The target, a RelE/ParE-family toxin of a type II toxin-antitoxin system from the DPANN group: MNIILQDSAKRNLRKLPNTVVDVVLKKLSSIQNDPLHFIERLKGMQLWKLRIGEYRALLFLDTGNQAIHVVKIGHRKDVYKKL
The starting minibinder, 94 residues: QILSEKQVKSLLKFLIALIKYLKKDIEENGSFDDEERDDIIIEVAPDMYEELTRQVKENFPDDKELVELVKELKELILELQEAIKKVKKKKKKQ

Here is the predicted structure of the unmutated complex.
């Protein structure tokens, strides 16, 4: 399946250190042939969550078109930003 | 990246379904408190809407189904924004 980065995910990656970007891209590549083994579906939505250390990637699986769309990449928690 | 007509259609339908789900969830629960899930609305949905609108206009302007999906998505985003505003107004008053 092809990995497609949506514009929002590209902007997310540009804000991260290069070492984190490398880890995220390697993880995405490692799952593209067997994505369902590594991801969990968010109930009630056609979104899937991939765990990458302290980071998460949100995916839309378009299996009919052989595409995995990465729609967001972010750190696991942002509640501490308010503190 | 250049998206096919089928990929654009799938993304539009996905986003419409996502926004409908989020709007219903916010309206039924009376809250906007699932930050991870709801951040999709603030960052992802407008960006995808703008890109998909541009793709339809530039590459598929005569595809009536895609044009209607873009219009439906725009309306749903506005409705979701209104639902969020109502919840935030109620919280701010308290």
């Amino acid at each position: 399946m092809n990995i497609i980065l949506q514009d929002s995910a590209k902007r997310n990656l540009r804000k991260l250190p290069n070492t984190v970007v490398d880890v995220v891209l390697k993880k995405l590549s490692s799952i593209q042939n067997d994505p369902l083994h590594f991801i969990e579906r968010l109930k009630g939505m056609q979104l899937w969550k991939l765990r990458i250390g302290e980071y998460r990637a949100l995916l839309f699986l378009d299996t009919g078109n052989q595409a995995i769309h990465v729609v967001k990449i972010g750190h696991r928690k942002d509640v501490y930003k308010k503190l | 990246q250049i998206l096919s007509e089928k990929q654009v259609k799938s993304l539009l339908k996905f986003l419409i379904a996502l926004i409908k789900y989020l709007k219903k969830d916010i309206e039924e629960n009376g809250s906007f408190d699932d930050e991870e899930r709801d951040d999709i609305i603030i960052e992802v949905a407008p960006d995808m809407y703008e890109e998909l609108t541009r793709q339809v206009k530039e590459n598929f302007p005569d595809d009536k189904e895609l044009v209607e999906l873009v219009k439906e998505l725009k309306e749903l985003i506005l409705e979701l924004q209104e639902a969020i505003k109502k919840v935030k107004k109620k919280k701010k008053k308290q």

Toxins of the RelE branch of this family are known for cutting messenger RNA. The sequence shown may be just one domain of the protein. No lab measurement stands behind anything that follows: the structures are models, and each effect was called from a structure prediction model's own score for the interface.

The site on the target had two characters. One part was greasy, with F60, M45, L47, L58 and V71. Around it sat a good deal of positive charge, including R11, K49, K72 and K77, along with two acids, D7 and D62. In the starting model, the binder's first helix laid L11, F14 and L18 over F60, L47 and M45, while S10 hydrogen-bonded to the target's D62 and N65. Its second helix set acids against the basic residues: E43 against K72, D47 against R11, E35 against K77. Each step below made two edits to the current lead, so credit or blame usually belongs to the pair.

Step one combined Y21F and D38Q. Looking at the pair, the predicted binding verdict was unfavorable. Y21, on the binder's first helix, had packed against the target's G44 and M45; D38, on the second, had no steady partner. The variant's contacts could not be read reliably. Y21F removes only a hydroxyl, so a lost polar interaction is possible, but the contacts don't show one. The start remained the current lead.

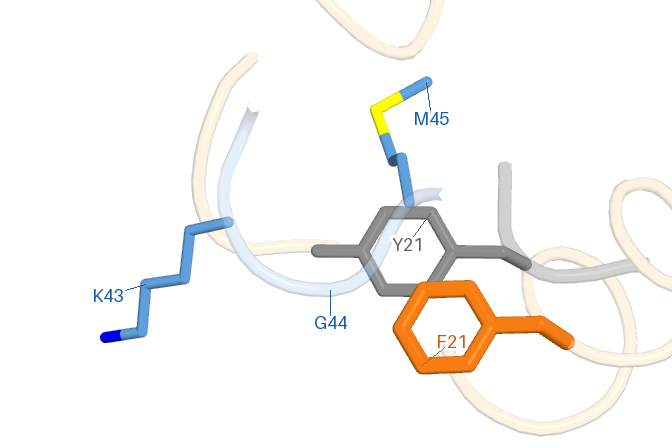
Y21F on the binder, with the target's K43, G44 and M45; the old side chain is gray, the new one orange and the target's residues blue. Each close-up shows one of several predicted models, with close polar atoms joined by dashes; a bond that most other predictions lack is treated as absent in the text.

Step two brought E36R and V44L, both on the second helix. The binder bearing them was predicted to underperform the current lead. E36 had lightly touched the target's K49, and V44 had packed against V71 and K72. The new contacts were not modelled with confidence. A plausible reason is charge: E36R puts a positive residue near a lysine. The lead was unchanged.

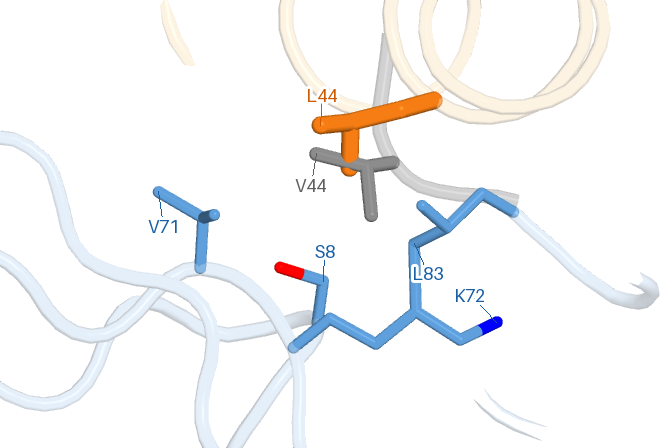
V44L on the binder, with the target's S8, V71, K72 and L83.

Step three took E35D and D39T. The predicted effect was unfavorable for binding. E35 had formed a salt bridge with the target's K77, and the shorter D35 held no steady contact. D39 had grazed K72; T39 grazed Y80 instead. The binder's pose shifted, and M48 gained packing on V71, which evidently did not compensate. Losing the salt bridge may have contributed. The lead stayed put.

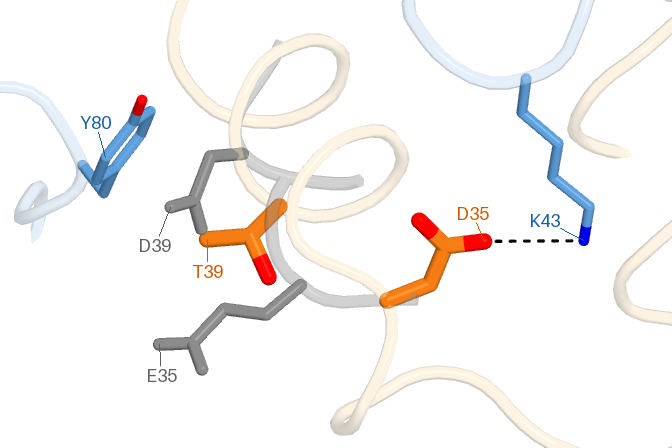
D39T and E35D, with the old binder laid onto the new pose, beside the target's K43 and Y80.

Step four joined E36D with M48H. Against the target, this was predicted to be a large regression from the current lead. E36 had brushed K49, and M48 had brushed Q6 and V71. Neither replacement had a dependable pose. E36D keeps its negative charge, whereas M48H swaps a greasy side chain for a more polar one near V71, which may suit that spot less well. The pair was not carried forward.

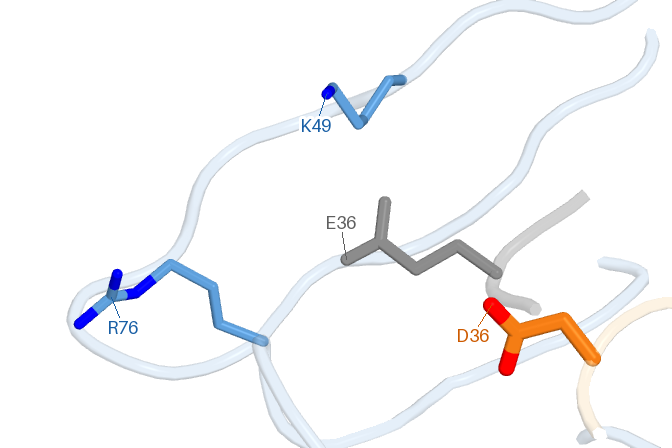
E36D, laid onto the earlier design's pose, with the target's K49 and R76.

Step five tried Q1H with Y21F. Predicted binding to the target was lower. Q1, in the binder's opening loop, had packed on I4, and Y21 on G44 and M45. The model gave no trustworthy placement for either new side chain, so the contacts leave this result unexplained. Y21F had now appeared with two different partners. The lead held.

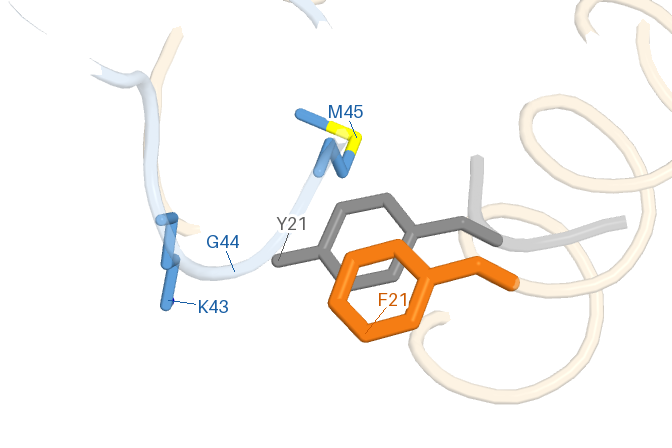
Y21F on the binder, with the target's K43, G44 and M45.

Step six made Q7S and L11N, both on the first helix. With them, the binder was expected to bind far less tightly. Q7 had packed on the target's N65, and L11 had packed on F60 and H69. The variant's own contacts were uncertain. Still, L11N places a polar amide where a greasy side chain had faced an aromatic ring, a likely cost. The lead did not change.

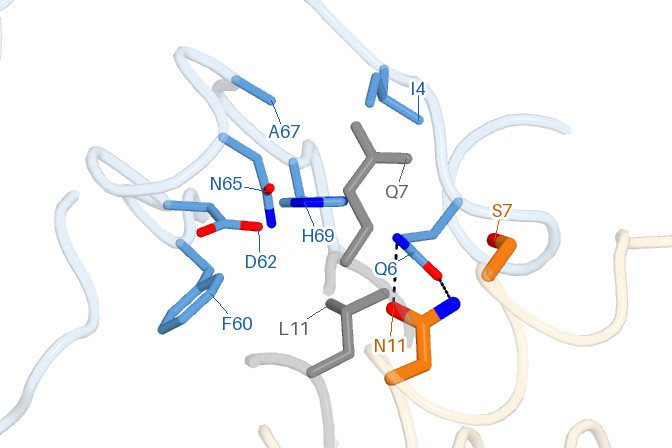
L11N and Q7S, with the target's I4, Q6, F60, D62, N65, A67 and H69.

Step seven paired L3F with R37W. Looking at these edits, the predicted verdict was strongly unfavorable. L3, in the opening loop, had packed on I4, while R37 had only skimmed M45. Both edits add aromatic bulk, and that bulk may have been hard to fit, though without a reliable pose this is only a guess. The lead was kept.

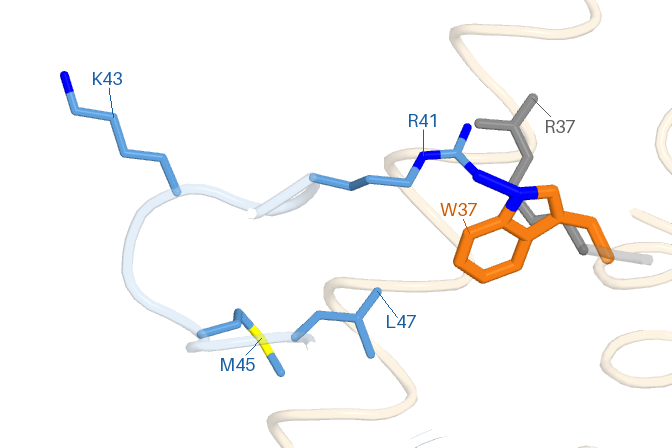
R37W on the binder, with the target's R41, K43, M45 and L47.

Step eight replaced two acids, through E35Y and D47Y. The binder bearing both was predicted to fall far behind the current lead. E35 had bridged to the target's K77, and D47 to R11. Tyrosine carries no negative charge to answer either basic residue, which is the simplest inference here, even though the new pose was unclear. The starting design was still the lead.

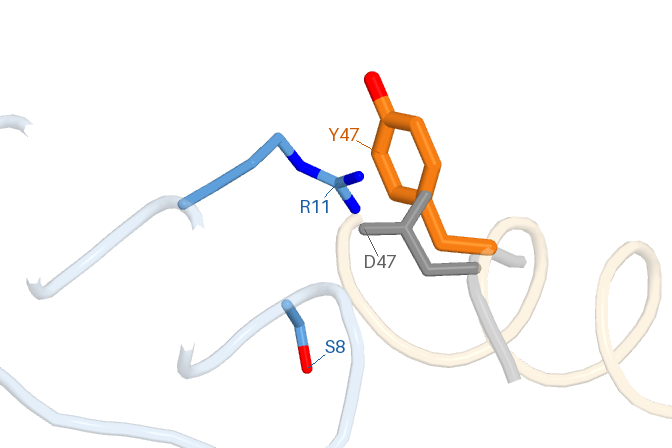
D47Y, laid onto the earlier design's pose, with the target's S8 and R11.

Step nine edited D38Q and E51Q. The predicted effect was favorable for binding, and this binder became the current lead. E51 had sat close to the target's D7, negative beside negative. Q51 packed on D7 and hydrogen-bonded to Q6, so relief of repulsion is a reasonable inference. Q38 now lightly touched Y80 and L83. Elsewhere, the binder's D47 gained packing on S8, and M48 on V71. D38Q had been on the losing side in step one, a reminder that a pair's result is not a verdict on each member.

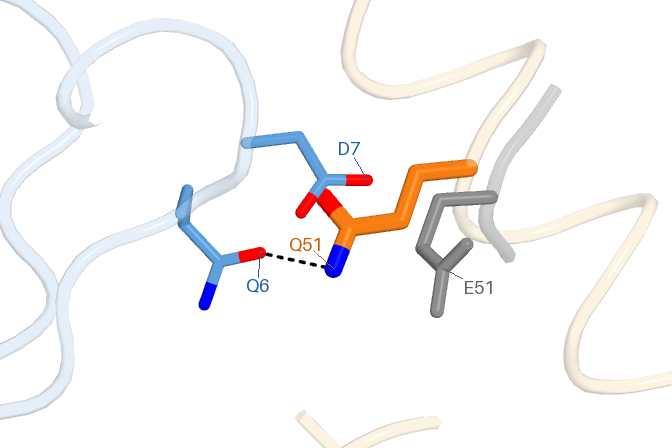
E51Q on the binder, with the target's Q6 and D7.

Step ten, built on that new lead, introduced L11R and R54Y. Against the target, this was predicted to be a large regression. L11 had packed on F60 and H69, and R54 had formed a salt bridge with D7. The new side chains could not be placed with confidence. L11R sets a charge against a greasy patch, and R54Y gives up the charge that had answered D7; either could have hurt. The step-nine binder stayed in front.

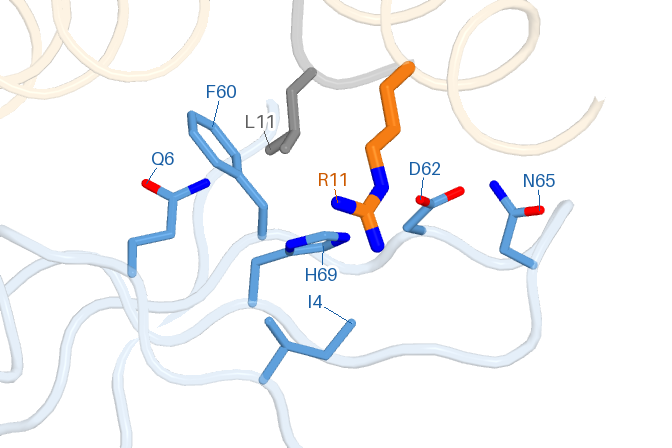
L11R on the binder, with the target's I4, Q6, F60, D62, N65 and H69.

Step eleven put Q7E together with Y21F. Predicted binding was lower. This time the pose was readable. Q7 had made light contact with I4, D62, N65 and A67, while E7 packed on N65. F21 kept the same packing on G44 and M45 that Y21 had. One possible reason is that E7 brings a negative charge near the target's D62. The lead was retained.

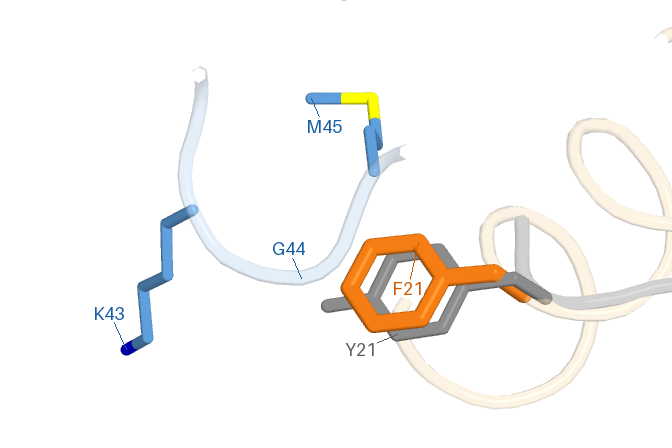
Y21F on the binder, with the target's K43, G44 and M45.

Step twelve combined Q7Y and I41N. With these, the binder was expected to bind far less tightly. Q7 had its light contacts around N65, and I41 had no steady target contact at all. The model was unsure of the variant's pose. Tyrosine is much bulkier than glutamine, and crowding is a fair guess, but the contacts don't settle it. The lead was the same as before.

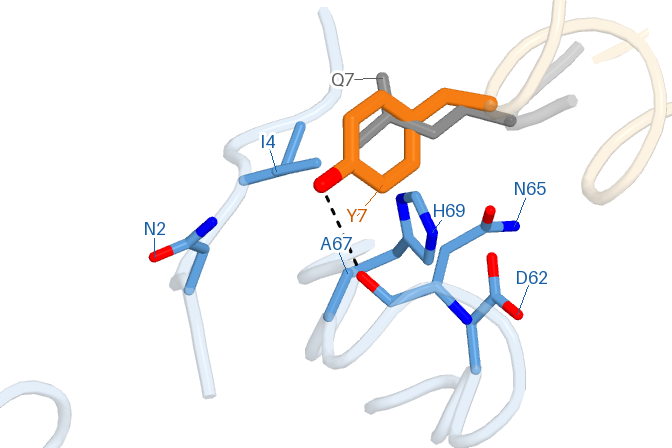
Q7Y on the binder, with the target's N2, I4, D62, N65, A67 and H69.

Step thirteen made F14L and E36D. Looking at the pair, the predicted verdict was favorable, and it became the current lead. F14 had packed on Q46, L47 and F60; L14 kept only F60. Yet its helix neighbors L15 and L18 now packed on F60 too, and L22 on M45. Perhaps the smaller side chain let them in. D36 kept the salt bridge to K49 and added one to R56. E36D had lost in step four beside M48H, so its partner mattered, or the background did.

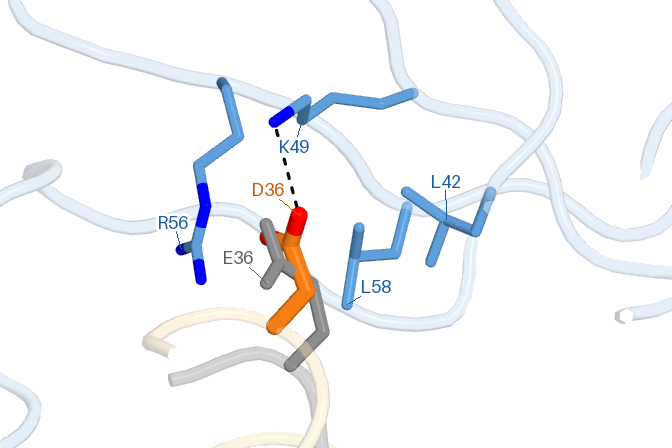
E36D on the binder, with the target's L42, K49, R56 and L58.

Step fourteen brought K6S and D39N. The binder bearing them was predicted to outperform the current lead, and took its place. K6 had offered the target's N65 only a backbone hydrogen bond; S6 kept that and added one from its side chain. D39 had bridged to R56, and N39 packed on K72 and Y80 instead. E35 and D36 also lost their bridges to R56, while Q38 gained a hydrogen bond to the backbone of L83. The extra polar contact at N65 may have helped, but the two edits were never separated.

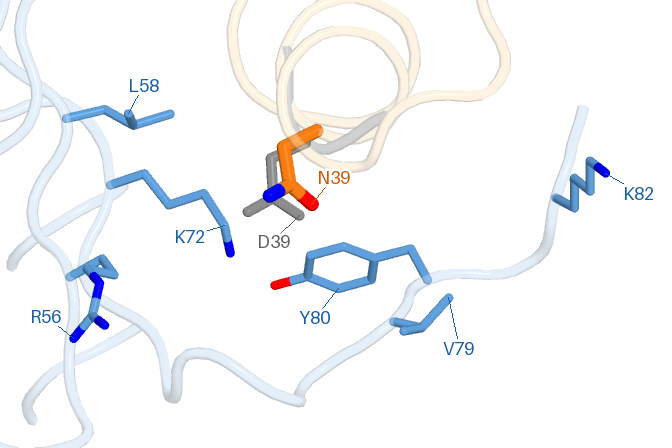
D39N on the binder, with the target's R56, L58, K72, V79, Y80 and K82.

Step fifteen tested S10R and M48E. The predicted effect was strongly unfavorable for binding. S10 had hydrogen-bonded to D62 and N65, and M48 had packed on Q6 and V71. The replacements had no reliable pose. S10R is far larger than the serine, and M48E puts a charge beside a greasy valine; both are plausible costs. The step-fourteen binder remained the lead.

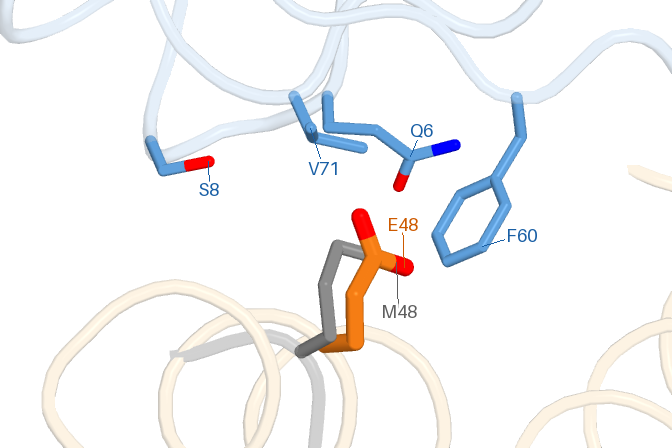
M48E on the binder, with the target's Q6, S8, F60 and V71.

Step sixteen set Y21H beside L22V. Against the target, this was predicted to be a large regression from the current lead. H21 still packed on G44 and M45, and even hydrogen-bonded to the backbone of G44. V22, shorter than leucine, only grazed M45, which may be part of the cost. Elsewhere, V44 lost its packing on K72, and K88 its hydrogen bond to the backbone of L83. The lead was not replaced.

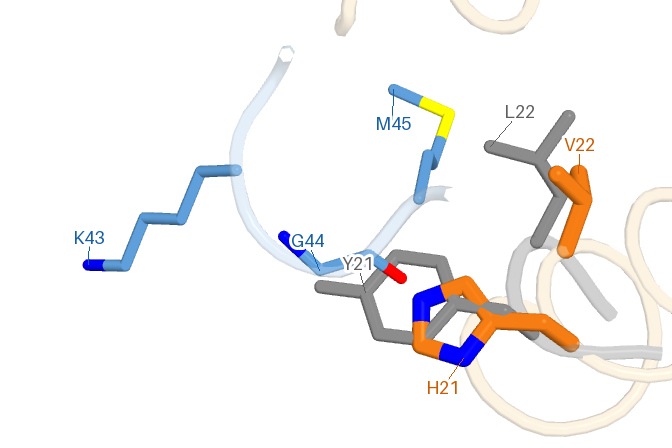
Y21H and L22V, with the target's K43, G44 and M45.

The best design overall was therefore the step-fourteen binder, carrying K6S, F14L, E36D, D38Q, D39N and E51Q. It was predicted to be far better than the start.

The final binder: QILSESQVKSLLKLLIALIKYLKKDIEENGSFDDEDRQNIIIEVAPDMYEQLTRQVKENFPDDKELVELVKELKELILELQEAIKKVKKKKKKQ

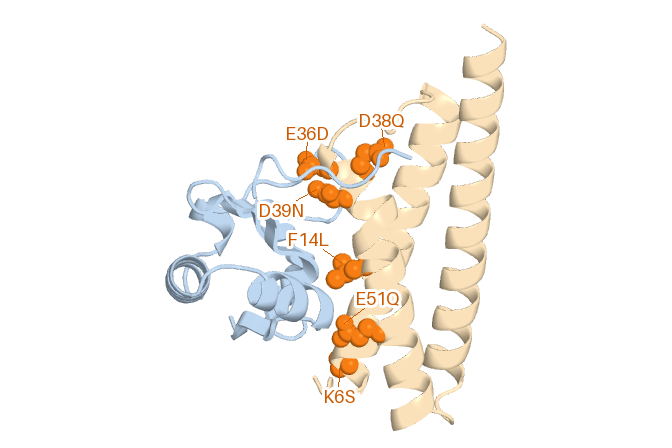
The whole final complex, target in pale blue and binder in pale orange, with the side chains that differ from the start as orange spheres.

So what does this target want, as far as the predictions go? They favor a greasy face on the first helix: L11, L14, L15 and L18 against the target's F60, with L18, Y21 and L22 around M45. Both polar swaps at 11 came out far worse, though each had a partner. Position 21 is best left as tyrosine: phenylalanine lost in three pairings and histidine in one, for reasons the contacts don't make clear.

Near N65 and D62, the predictions favor small or neutral polar side chains: S6, Q7 and S10. Serine, glutamate and tyrosine at 7 all sat in losing pairs, as did arginine at 10.

On the second helix, acids suit the basic residues: D36 for K49, E43 for K72, D47 for R11. Near D7, by contrast, a neutral glutamine at 51 looks better than an acid. Q38 and N39 fit the end of the site around L83, K72 and Y80, and V44 and M48 cover V71; histidine and glutamate at 48 both came in pairs that fared far worse.

What to avoid, then, is charge or polarity against F60 and V71, negative charge close to D7, and the loss of acids that face lysine or arginine. Because the edits came in pairs, the sensible next test would be to try them one at a time.